Reading an antibody interface on receptor-type tyrosine-protein phosphatase delta

An arginine on one strand of the target lay where the antibody's two chains met, touched by VH CDR-H3 and VL CDR-L1 alike. The target was a fibronectin type-III domain of mouse receptor-type tyrosine-protein phosphatase delta, and the binder was an antibody Fv. All structures and binding outcomes here were predicted by computer, and none came from an experiment.

Target sequence: QPLNFKAEPESETSILLSWTPPRSDTIASYELVYRDGDQGEEQRITIEPGTSYRLQGLKPNSLYYFRLSARSPQGLGASTAEISARTMQS

Starting design: VH: QVQLVQSGAEVKKPGASVKVSCKASGYTFTNFGMHWVRQAPGQGLEWIGYIAASSGGTYYNQKFKNRVTMTRDTSTSTAYMELSRLRSEDTAVYYCARERPATAKSSPYLDIWGQGTTLTVSS VL: DIQMTQSPSSLSASVGDRVTITCKASQSLRFFGINYLNWYQQKPGKAPKLLIYAASSLQSGVPSRFSGSGSGTDFTLTISPVQAEDFATYYCQQDYSVLGTFGAGTKLELK

In silico complex, binder last:
Amino acid sequence: QPLNFKAEPESETSILLSWTPPRSDTIASYELVYRDGDQGEEQRITIEPGTSYRLQGLKPNSLYYFRLSARSPQGLGASTAEISARTMQS
Amino acid sequence: QVQLVQSGAEVKKPGASVKVSCKASGYTFTNFGMHWVRQAPGQGLEWIGYIAASSGGTYYNQKFKNRVTMTRDTSTSTAYMELSRLRSEDTAVYYCARERPATAKSSPYLDIWGQGTTLTVSS
Amino acid sequence: DIQMTQSPSSLSASVGDRVTITCKASQSLRFFGINYLNWYQQKPGKAPKLLIYAASSLQSGVPSRFSGSGSGTDFTLTISPVQAEDFATYYCQQDYSVLGTFGAGTKLELK
Repeated sequence: QPLNFKAEPESETSILLSWTPPRSDTIASYELVYRDGDQGEEQRITIEPGTSYRLQGLKPNSLYYFRLSARSPQGLGASTAEISARTMQS
Repeated sequence: QVQLVQSGAEVKKPGASVKVSCKASGYTFTNFGMHWVRQAPGQGLEWIGYIAASSGGTYYNQKFKNRVTMTRDTSTSTAYMELSRLRSEDTAVYYCARERPATAKSSPYLDIWGQGTTLTVSS
Repeated sequence: DIQMTQSPSSLSASVGDRVTITCKASQSLRFFGINYLNWYQQKPGKAPKLLIYAASSLQSGVPSRFSGSGSGTDFTLTISPVQAEDFATYYCQQDYSVLGTFGAGTKLELK
């Protein structure tokens, strides 16, 4: 699984996600699963290999929950623990 | 219209190399990854590898890892697959296929395929 | 790593029949409620065409006589009623590893 997964509010509509890649050189992509609040529908985004992702188009002053999994030729790995962040108020 | 147009048929001898092109049109090339899949005569589909859209990172079926190279030219919206040290069992139709990434309620899938490039390897 | 076992290898049917094709994965393809399993149709001399994604979602422009079901490791493509244009080879494919594995295919022939 990715290490040191963090979510930092960046603006009223964006949150910056960052992580340390797992020790495998074969990571093909990441799958981000997130939701708006406790009862929001889960959304998913495929992210190309890297160490960060700017999630945009979010609602202001809103709490989001995130999990990240690495995807390899062997399949999807274990996801991170759930973390959260709140977008800023304007 | 979205389409993938591949280069023409090739005839090669064992030990040679081949480079197949796949020109994309009708969409933003760097937004979608590209897969390469082959089909030997009378056989099923065999996945060869993948080139990521934005980064250009490559991921190959272990069977081909030391013989295949996938590249792309974003200025011409063209993907390439080169297969070296050809053998008679490499005789097949080779397809490029565009990957549509996962969404909220969708897995990824190969939504657009090229017409195929026939490779014949014989002495 | 992920093996896809597709059955039967071939079958014969008449126009109007109901046919069922199965696909079994060597491990679960389910990730946060979504099954990473697709179905493709291929006619002789043509590239494959997507029919079903996420096990049961019908691709745009595909007739409703095609349906997909199943979860985890066991999946089914159903064609009912079979039409003349449906005689083709059908493949399942997993996307759980991004770098998909296809089943061996099922050839549907006119009886």

Numbering is sequential along each chain. Antibody residues carry VH or VL, and unprefixed residues belong to the target.

That arginine was Arg44. Nearby, VL CDR-L1 laid aromatic rings across Glu31, Val33 and Leu76, while VL CDR-L3 followed the stretch from Arg71 to Leu76 and VH CDR-H2 met Glu48. Each mutant was built on, and compared with, the best design so far, called the reference.

1. VL Phe32Gln was predicted to impair binding. The CDR-L1 phenylalanine had rested against Val33, Arg67 and Ser79, with its backbone hydrogen-bonded to Arg44. The mutant could not be placed reliably on the target and was dropped. A flexible, polar glutamine was probably a poor substitute for a broad ring over that patch.

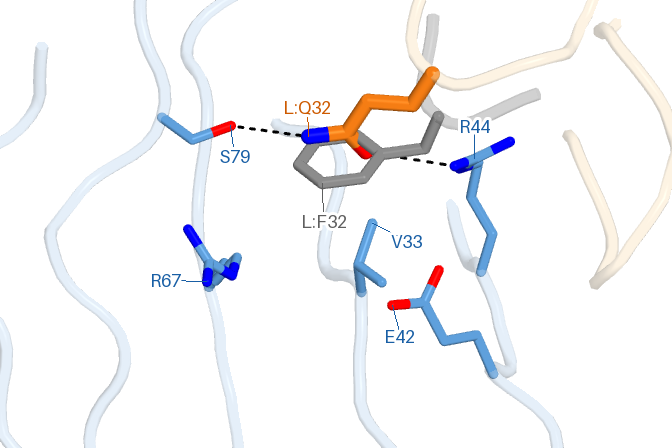
VL Phe32Gln near target Val33, Arg67 and Ser79, with the old side chain gray, the new one orange and target residues blue. Dashes in these pictures mark polar contacts in a single prediction; some don't hold up in repeat predictions, and the text doesn't count them.

2. VH Ala104Val was computed to be unfavorable and was not kept. In CDR-H3, the alanine had touched Gln43 while its backbone bonded to Arg44. No dependable binding arrangement emerged with valine, whose branched side chain may have been too bulky where the two main chains approached each other.

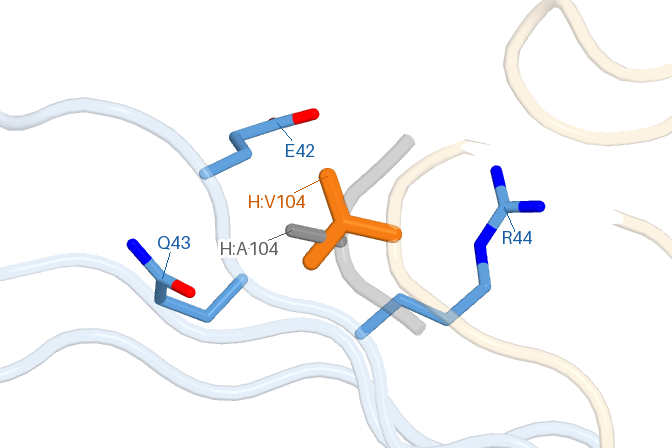
VH Ala104Val beside target Glu42, Gln43 and Arg44.

3. VL Asp95Ser with VL Val98Ile left predicted binding about the same. In CDR-L3, the serine preserved a backbone hydrogen bond to Arg71. The isoleucine stayed against Ala28, exchanged Arg71 packing for Pro73 and made a main-chain bond with Ser72. Gains elsewhere, including a VH Glu99 salt bridge to Arg71, may have offset losses at Glu48 and Arg71. The reference stood.

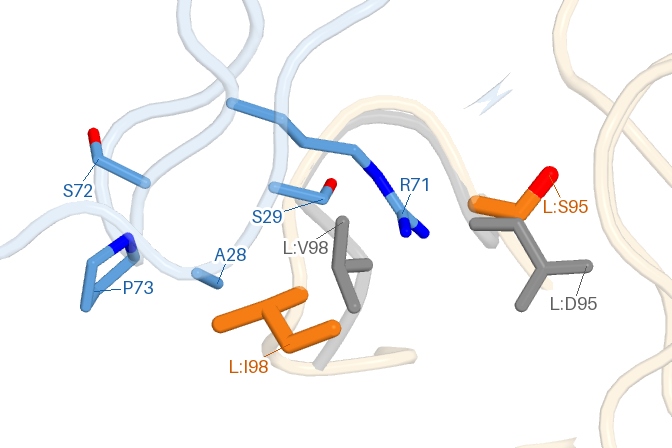
VL Val98Ile and VL Asp95Ser with target Ala28, Arg71, Ser72 and Pro73.

4. With VH Glu99Tyr and VH Ala104Gly, the modelled interface improved greatly, and both CDR-H3 changes entered the reference. The glutamate had lacked a steady partner, whereas tyrosine hydrogen-bonded to Arg71. Glycine gave up the Gln43 contact and paired its backbone with that of Arg44. VH Pro101 now leaned on Thr46, and VH Ala102 bonded to the Thr46 main chain, although VH Ser55 lost a bond to Glu48. Removing a methyl group plausibly let the loop settle along the strand, but the pair had to share the credit.

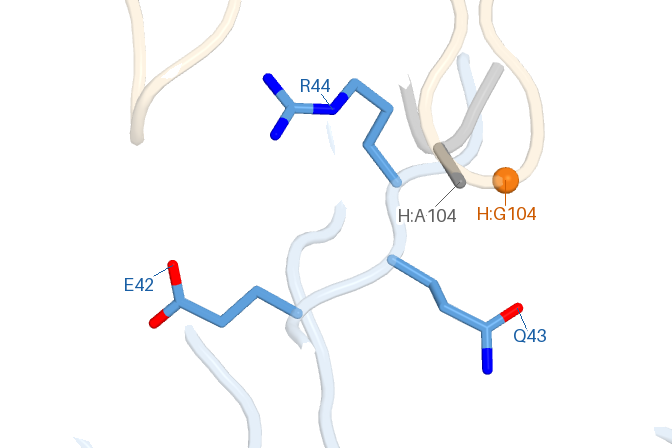
VH Ala104Gly alongside target Glu42, Gln43 and Arg44.

5. VL Tyr36Phe together with VL Leu99Val was expected to hurt badly. The CDR-L1 tyrosine had hydrogen-bonded to Glu31 and lain against Glu31 and Leu76, while the CDR-L3 leucine had touched Pro73. The mutant yielded no trustworthy complex and was discarded. Phenylalanine lacks the hydroxyl needed for the Glu31 bond, but shortening the leucine could also have contributed.

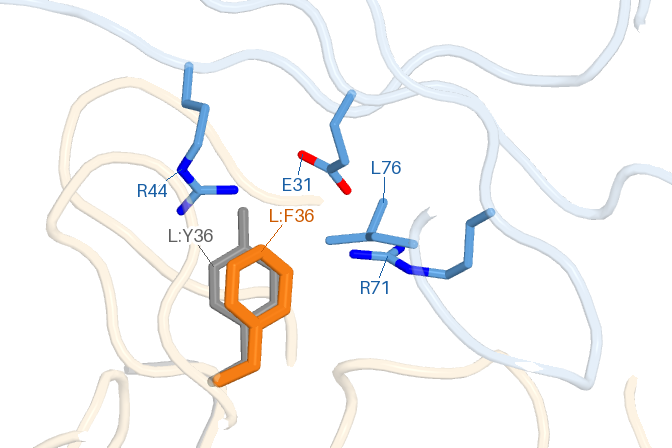
VL Tyr36Phe among target Glu31, Arg44, Arg71 and Leu76.

6. After VL Tyr96Trp and VL Leu99Tyr, the modelled interface deteriorated, so neither was retained. Both larger side chains kept their predecessors' packing, tryptophan on Gly75 and Leu76 and tyrosine on Pro73. However, the backbone bond at VL position 96 switched from Leu76 to Arg71, VL Ser97 came off Pro73, and VL Val98 lost its hold on Ser72. The extra bulk may have displaced the middle of CDR-L3.

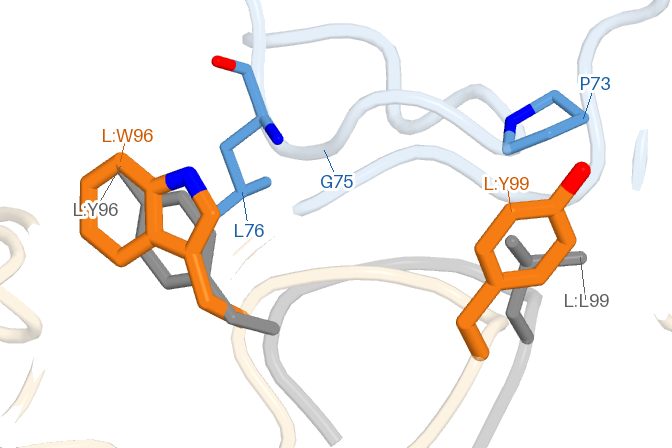
VL Tyr96Trp and VL Leu99Tyr with target Pro73, Gly75 and Leu76.

7. VL Ile34Val was computed to be roughly neutral and was not adopted. The shorter CDR-L1 side chain still lay against Arg44, suggesting that isoleucine's extra carbon added little. VL Tyr96 lost its main-chain bond with Leu76 at no evident cost.

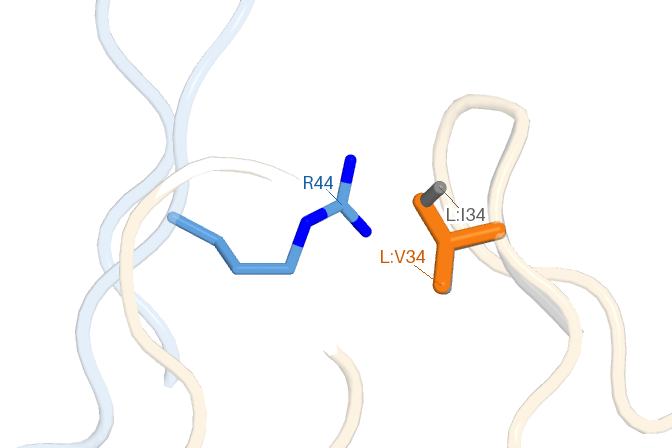
VL Ile34Val next to target Arg44.

8. VH Ser54Ala was expected neither to help nor to hurt, and the reference was unchanged. This CDR-H2 residue bonded to Glu48 through its backbone both before and after. Such a bond needs no serine hydroxyl, which probably explained the tolerance.

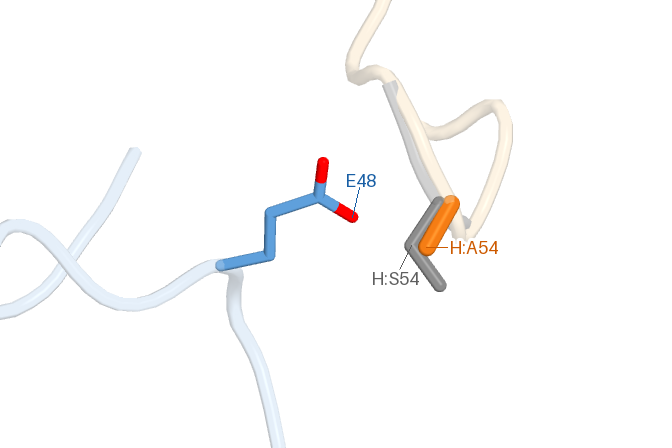
VH Ser54Ala next to target Glu48.

9. Combining VH Tyr59Lys with VH Ala102Asp was predicted to impair binding severely. The CDR-H2 tyrosine had covered Ala28, and the CDR-H3 alanine had sat against Arg44 with its backbone bonded to Thr46. This mutant had no reliable placement and was set aside. Either losing the ring or forcing a charged group against the strand could have been responsible.

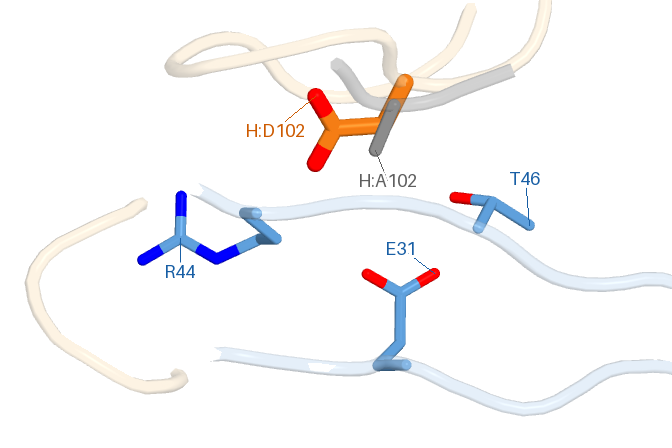
VH Ala102Asp with target Glu31, Arg44 and Thr46.

10. VH Ala102His, made alone, was computed to be strongly unfavorable and was rejected. Alanine's fit against Arg44 and Thr46 gave way to an uncertain complex. Histidine and aspartate differ in chemistry but are both larger than alanine, so limited room was a plausible common explanation.

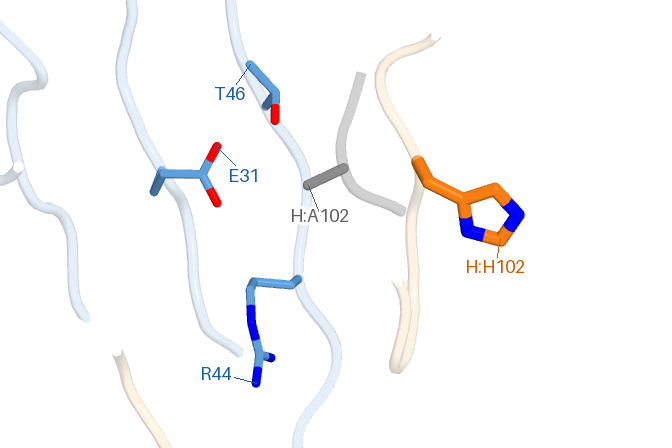
VH Ala102His with target Glu31, Arg44 and Thr46.

11. VL Ser97Leu made the modelled interface deteriorate sharply. The CDR-L3 serine had nestled against Pro73, with a backbone bond to Arg71. The mutant could not be positioned with confidence, so crowding of the target loop by the larger, nonpolar leucine remained an inference. Serine stayed.

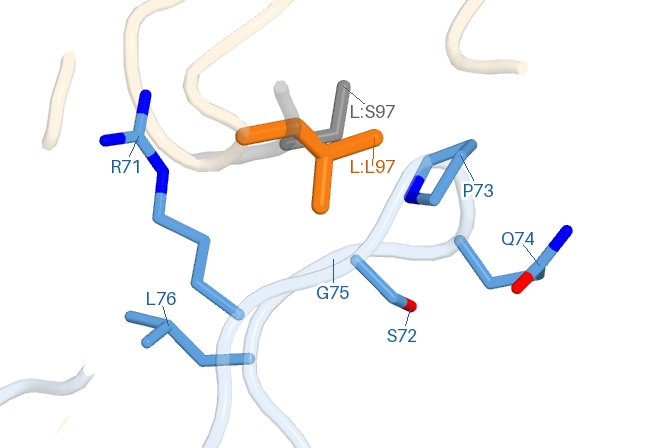
VL Ser97Leu laid onto the reference pose, with target Arg71 through Leu76.

12. VL Gln27Tyr plus VL Val98His was expected to hurt considerably, and neither was carried forward. The CDR-L1 glutamine had only grazed Gln74, and tyrosine found no lasting partner. In CDR-L3, histidine kept valine's contact with Pro73 but lost Ala28 and Ser72, including the main-chain bond. Those losses suggested a poor fit for histidine, although the changes were not tested separately.

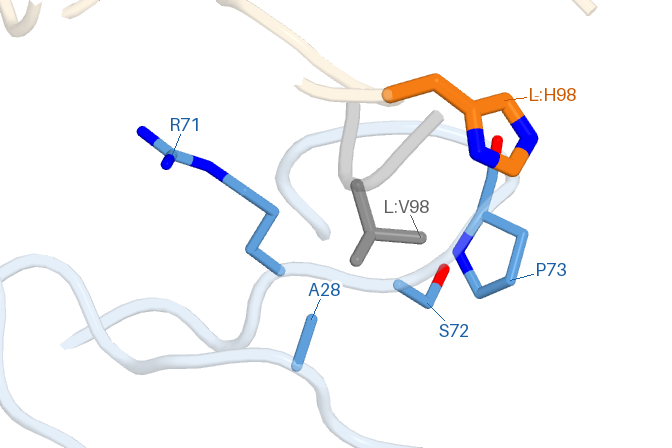
VL Val98His near target Ala28, Arg71, Ser72 and Pro73.

13. VL Gly33Ser was predicted to improve binding, and this mutant became the reference. The CDR-L1 glycine had made no consistent contact. Serine hydrogen-bonded to Glu42 and Arg44 through its side chain, and to Glu42 through its backbone. Neighbouring VL Phe32 gained packing against Glu42 while losing its backbone bond to Arg44. A hydroxyl can both donate and accept hydrogen bonds, which probably suited a spot between acidic and basic residues.

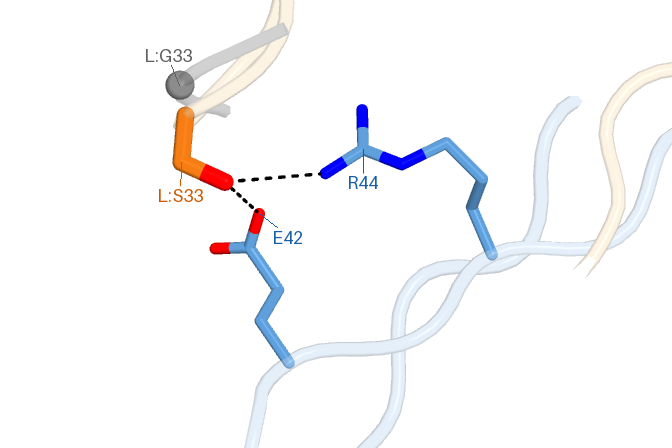
VL Gly33Ser with target Glu42 and Arg44.

14. VL Asp95Ser, this time alone, was computed to be favorable and joined the reference. Aspartate had held Arg71 through a salt bridge and a backbone bond, yet serine scarcely reached it. VL Tyr36 gained a hydrogen bond to Arg44, while VL Ser97 lost its bond to Arg71 and VH Tyr59 left Thr26. These contacts did not readily explain the gain. The neutral result in mutant 3 had involved both another background and a companion change.

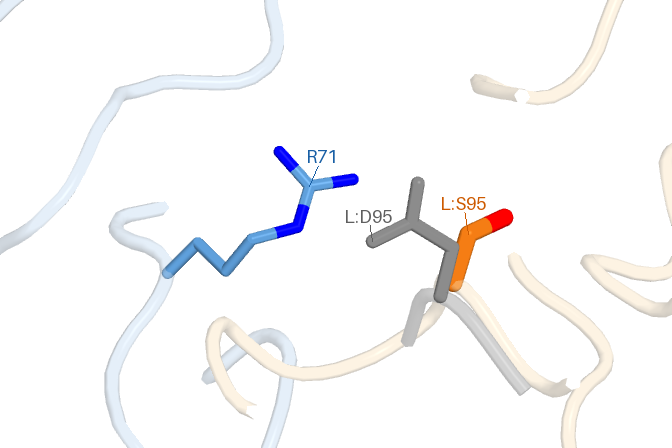
VL Asp95Ser beside target Arg71.

15. With VH Gly104Ala and VL Leu99Ile, the modelled interface deteriorated greatly, and the reference held. Isoleucine touched Pro73 as leucine had. Alanine regained Gln43 but lost glycine's main-chain pairing with Arg44, while VH Ala102 lost its bonds to Thr46 and VL Phe32 left Glu42. This partly mirrored mutant 4 and suggested that the methyl group pushed CDR-H3 off the strand, though a cost from isoleucine could not be excluded.

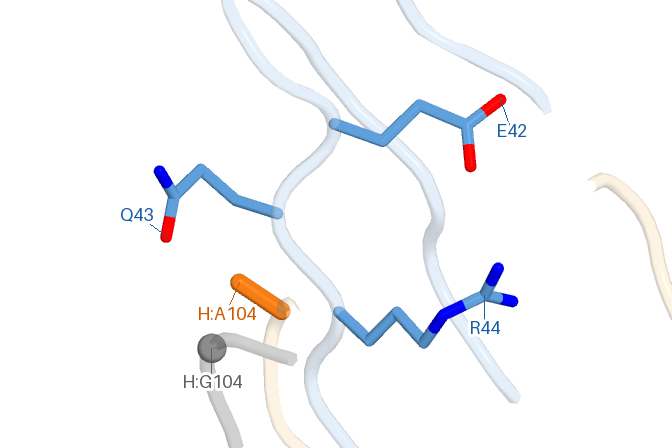
VH Gly104Ala beside target Glu42, Gln43 and Arg44.

16. VH Ala52Ser paired with VL Leu99Ser made little difference to predicted binding and was not kept. In CDR-H2, serine turned a marginal contact with Glu48 into a hydrogen bond, but VH Ala53, VH Ser54 and VH Ser55 lost their backbone bonds to that residue. The CDR-L3 serine largely gave up leucine's contact with Pro73. Gains and losses may have balanced.

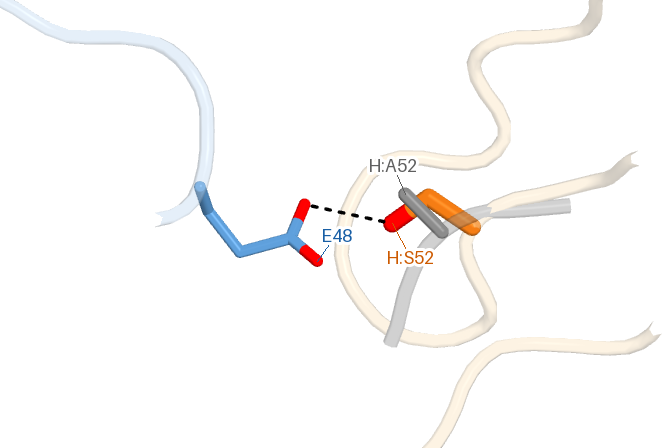
VH Ala52Ser near target Glu48.

17. VH Gly104Pro was predicted to impair binding greatly, so glycine remained. Proline kept the main-chain bond with Arg44 and added contact with Gln43, but VH Ala102 lost its main-chain pairing with Thr46 and VL Tyr36 no longer rested on Arg44. As with alanine and valine, the likely difficulty was added bulk or reduced backbone freedom.

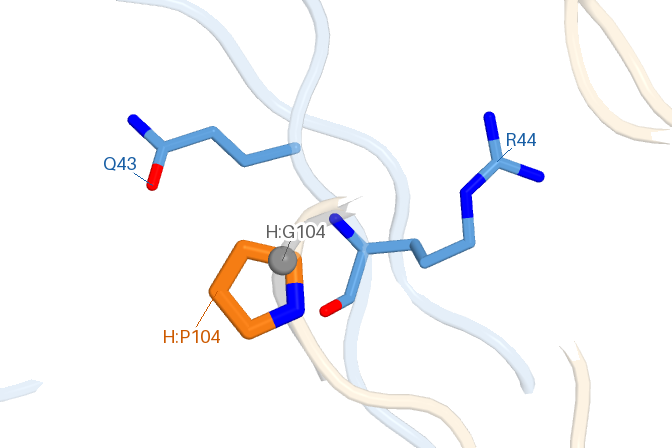
VH Gly104Pro with target Gln43 and Arg44.

18. VL Tyr96Ser was computed to be about neutral, leaving the reference in place. The CDR-L3 backbone bond to Arg71 survived, and ring packing on Gly75 and Leu76 was replaced by a hydrogen bond to the Leu76 backbone. VL Gln27 also gained a bond to the Gln74 backbone. The polar contacts apparently compensated for the missing ring.

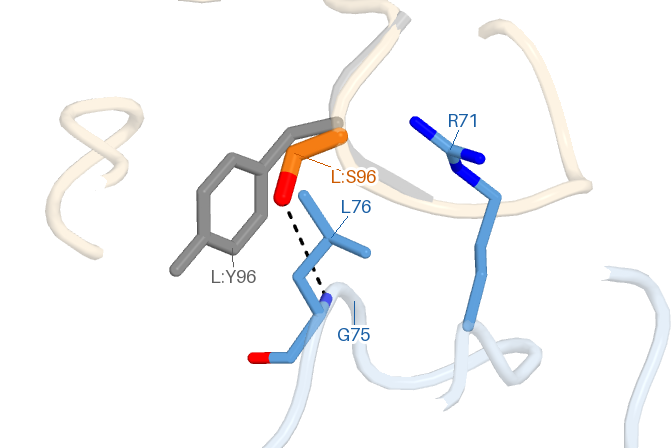
VL Tyr96Ser with target Arg71, Gly75 and Leu76.

The best design overall was mutant 14, carrying VH Glu99Tyr, VH Ala104Gly, VL Gly33Ser and VL Asp95Ser. Its interface was modelled with confidence, and its predicted binding was far better than that of the start.

Final design: VH: QVQLVQSGAEVKKPGASVKVSCKASGYTFTNFGMHWVRQAPGQGLEWIGYIAASSGGTYYNQKFKNRVTMTRDTSTSTAYMELSRLRSEDTAVYYCARYRPATGKSSPYLDIWGQGTTLTVSS VL: DIQMTQSPSSLSASVGDRVTITCKASQSLRFFSINYLNWYQQKPGKAPKLLIYAASSLQSGVPSRFSGSGSGTDFTLTISPVQAEDFATYYCQQSYSVLGTFGAGTKLELK

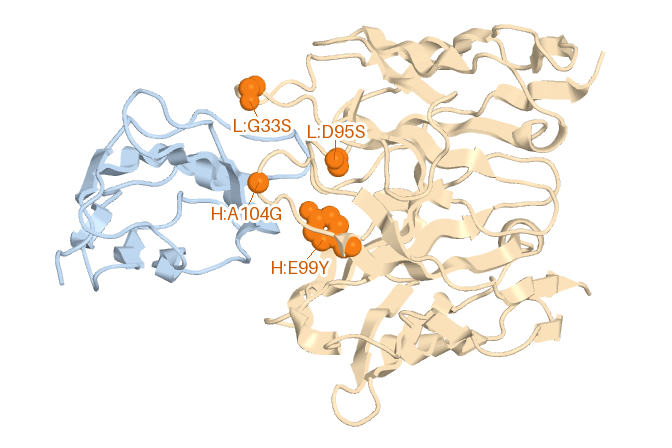
The whole final complex, with the target pale blue, the binder pale orange and side chains that differ from the start as orange spheres.

The predictions favored a CDR-H3 that lay close enough to bond with the target's main chain at Arg44 and Thr46. That meant alanine at VH 102 and glycine at VH 104, flanked by VH Pro101 on Thr46 and VH Lys105 paired with Glu41. VH Tyr99 accompanied the large gain, but its own contribution was never isolated.

In CDR-L1, the favored design placed aromatic VL Phe31 and VL Phe32 over the Val33 patch, a small hydroxyl at VL 33 by Glu42 and Arg44, and VL Tyr36 within bonding reach of Glu31 and Arg44. Along Arg71 to Pro73, the models preferred compact residues, with serine at VL 95 and VL 97 and valine at VL 98. Smaller side chains were tolerated at VL 34, VL 96 and VH 54. The predictions argued against replacing the VL Phe32 ring with glutamine, crowding the middle of CDR-L3 or adding bulk where CDR-H3 met the strand.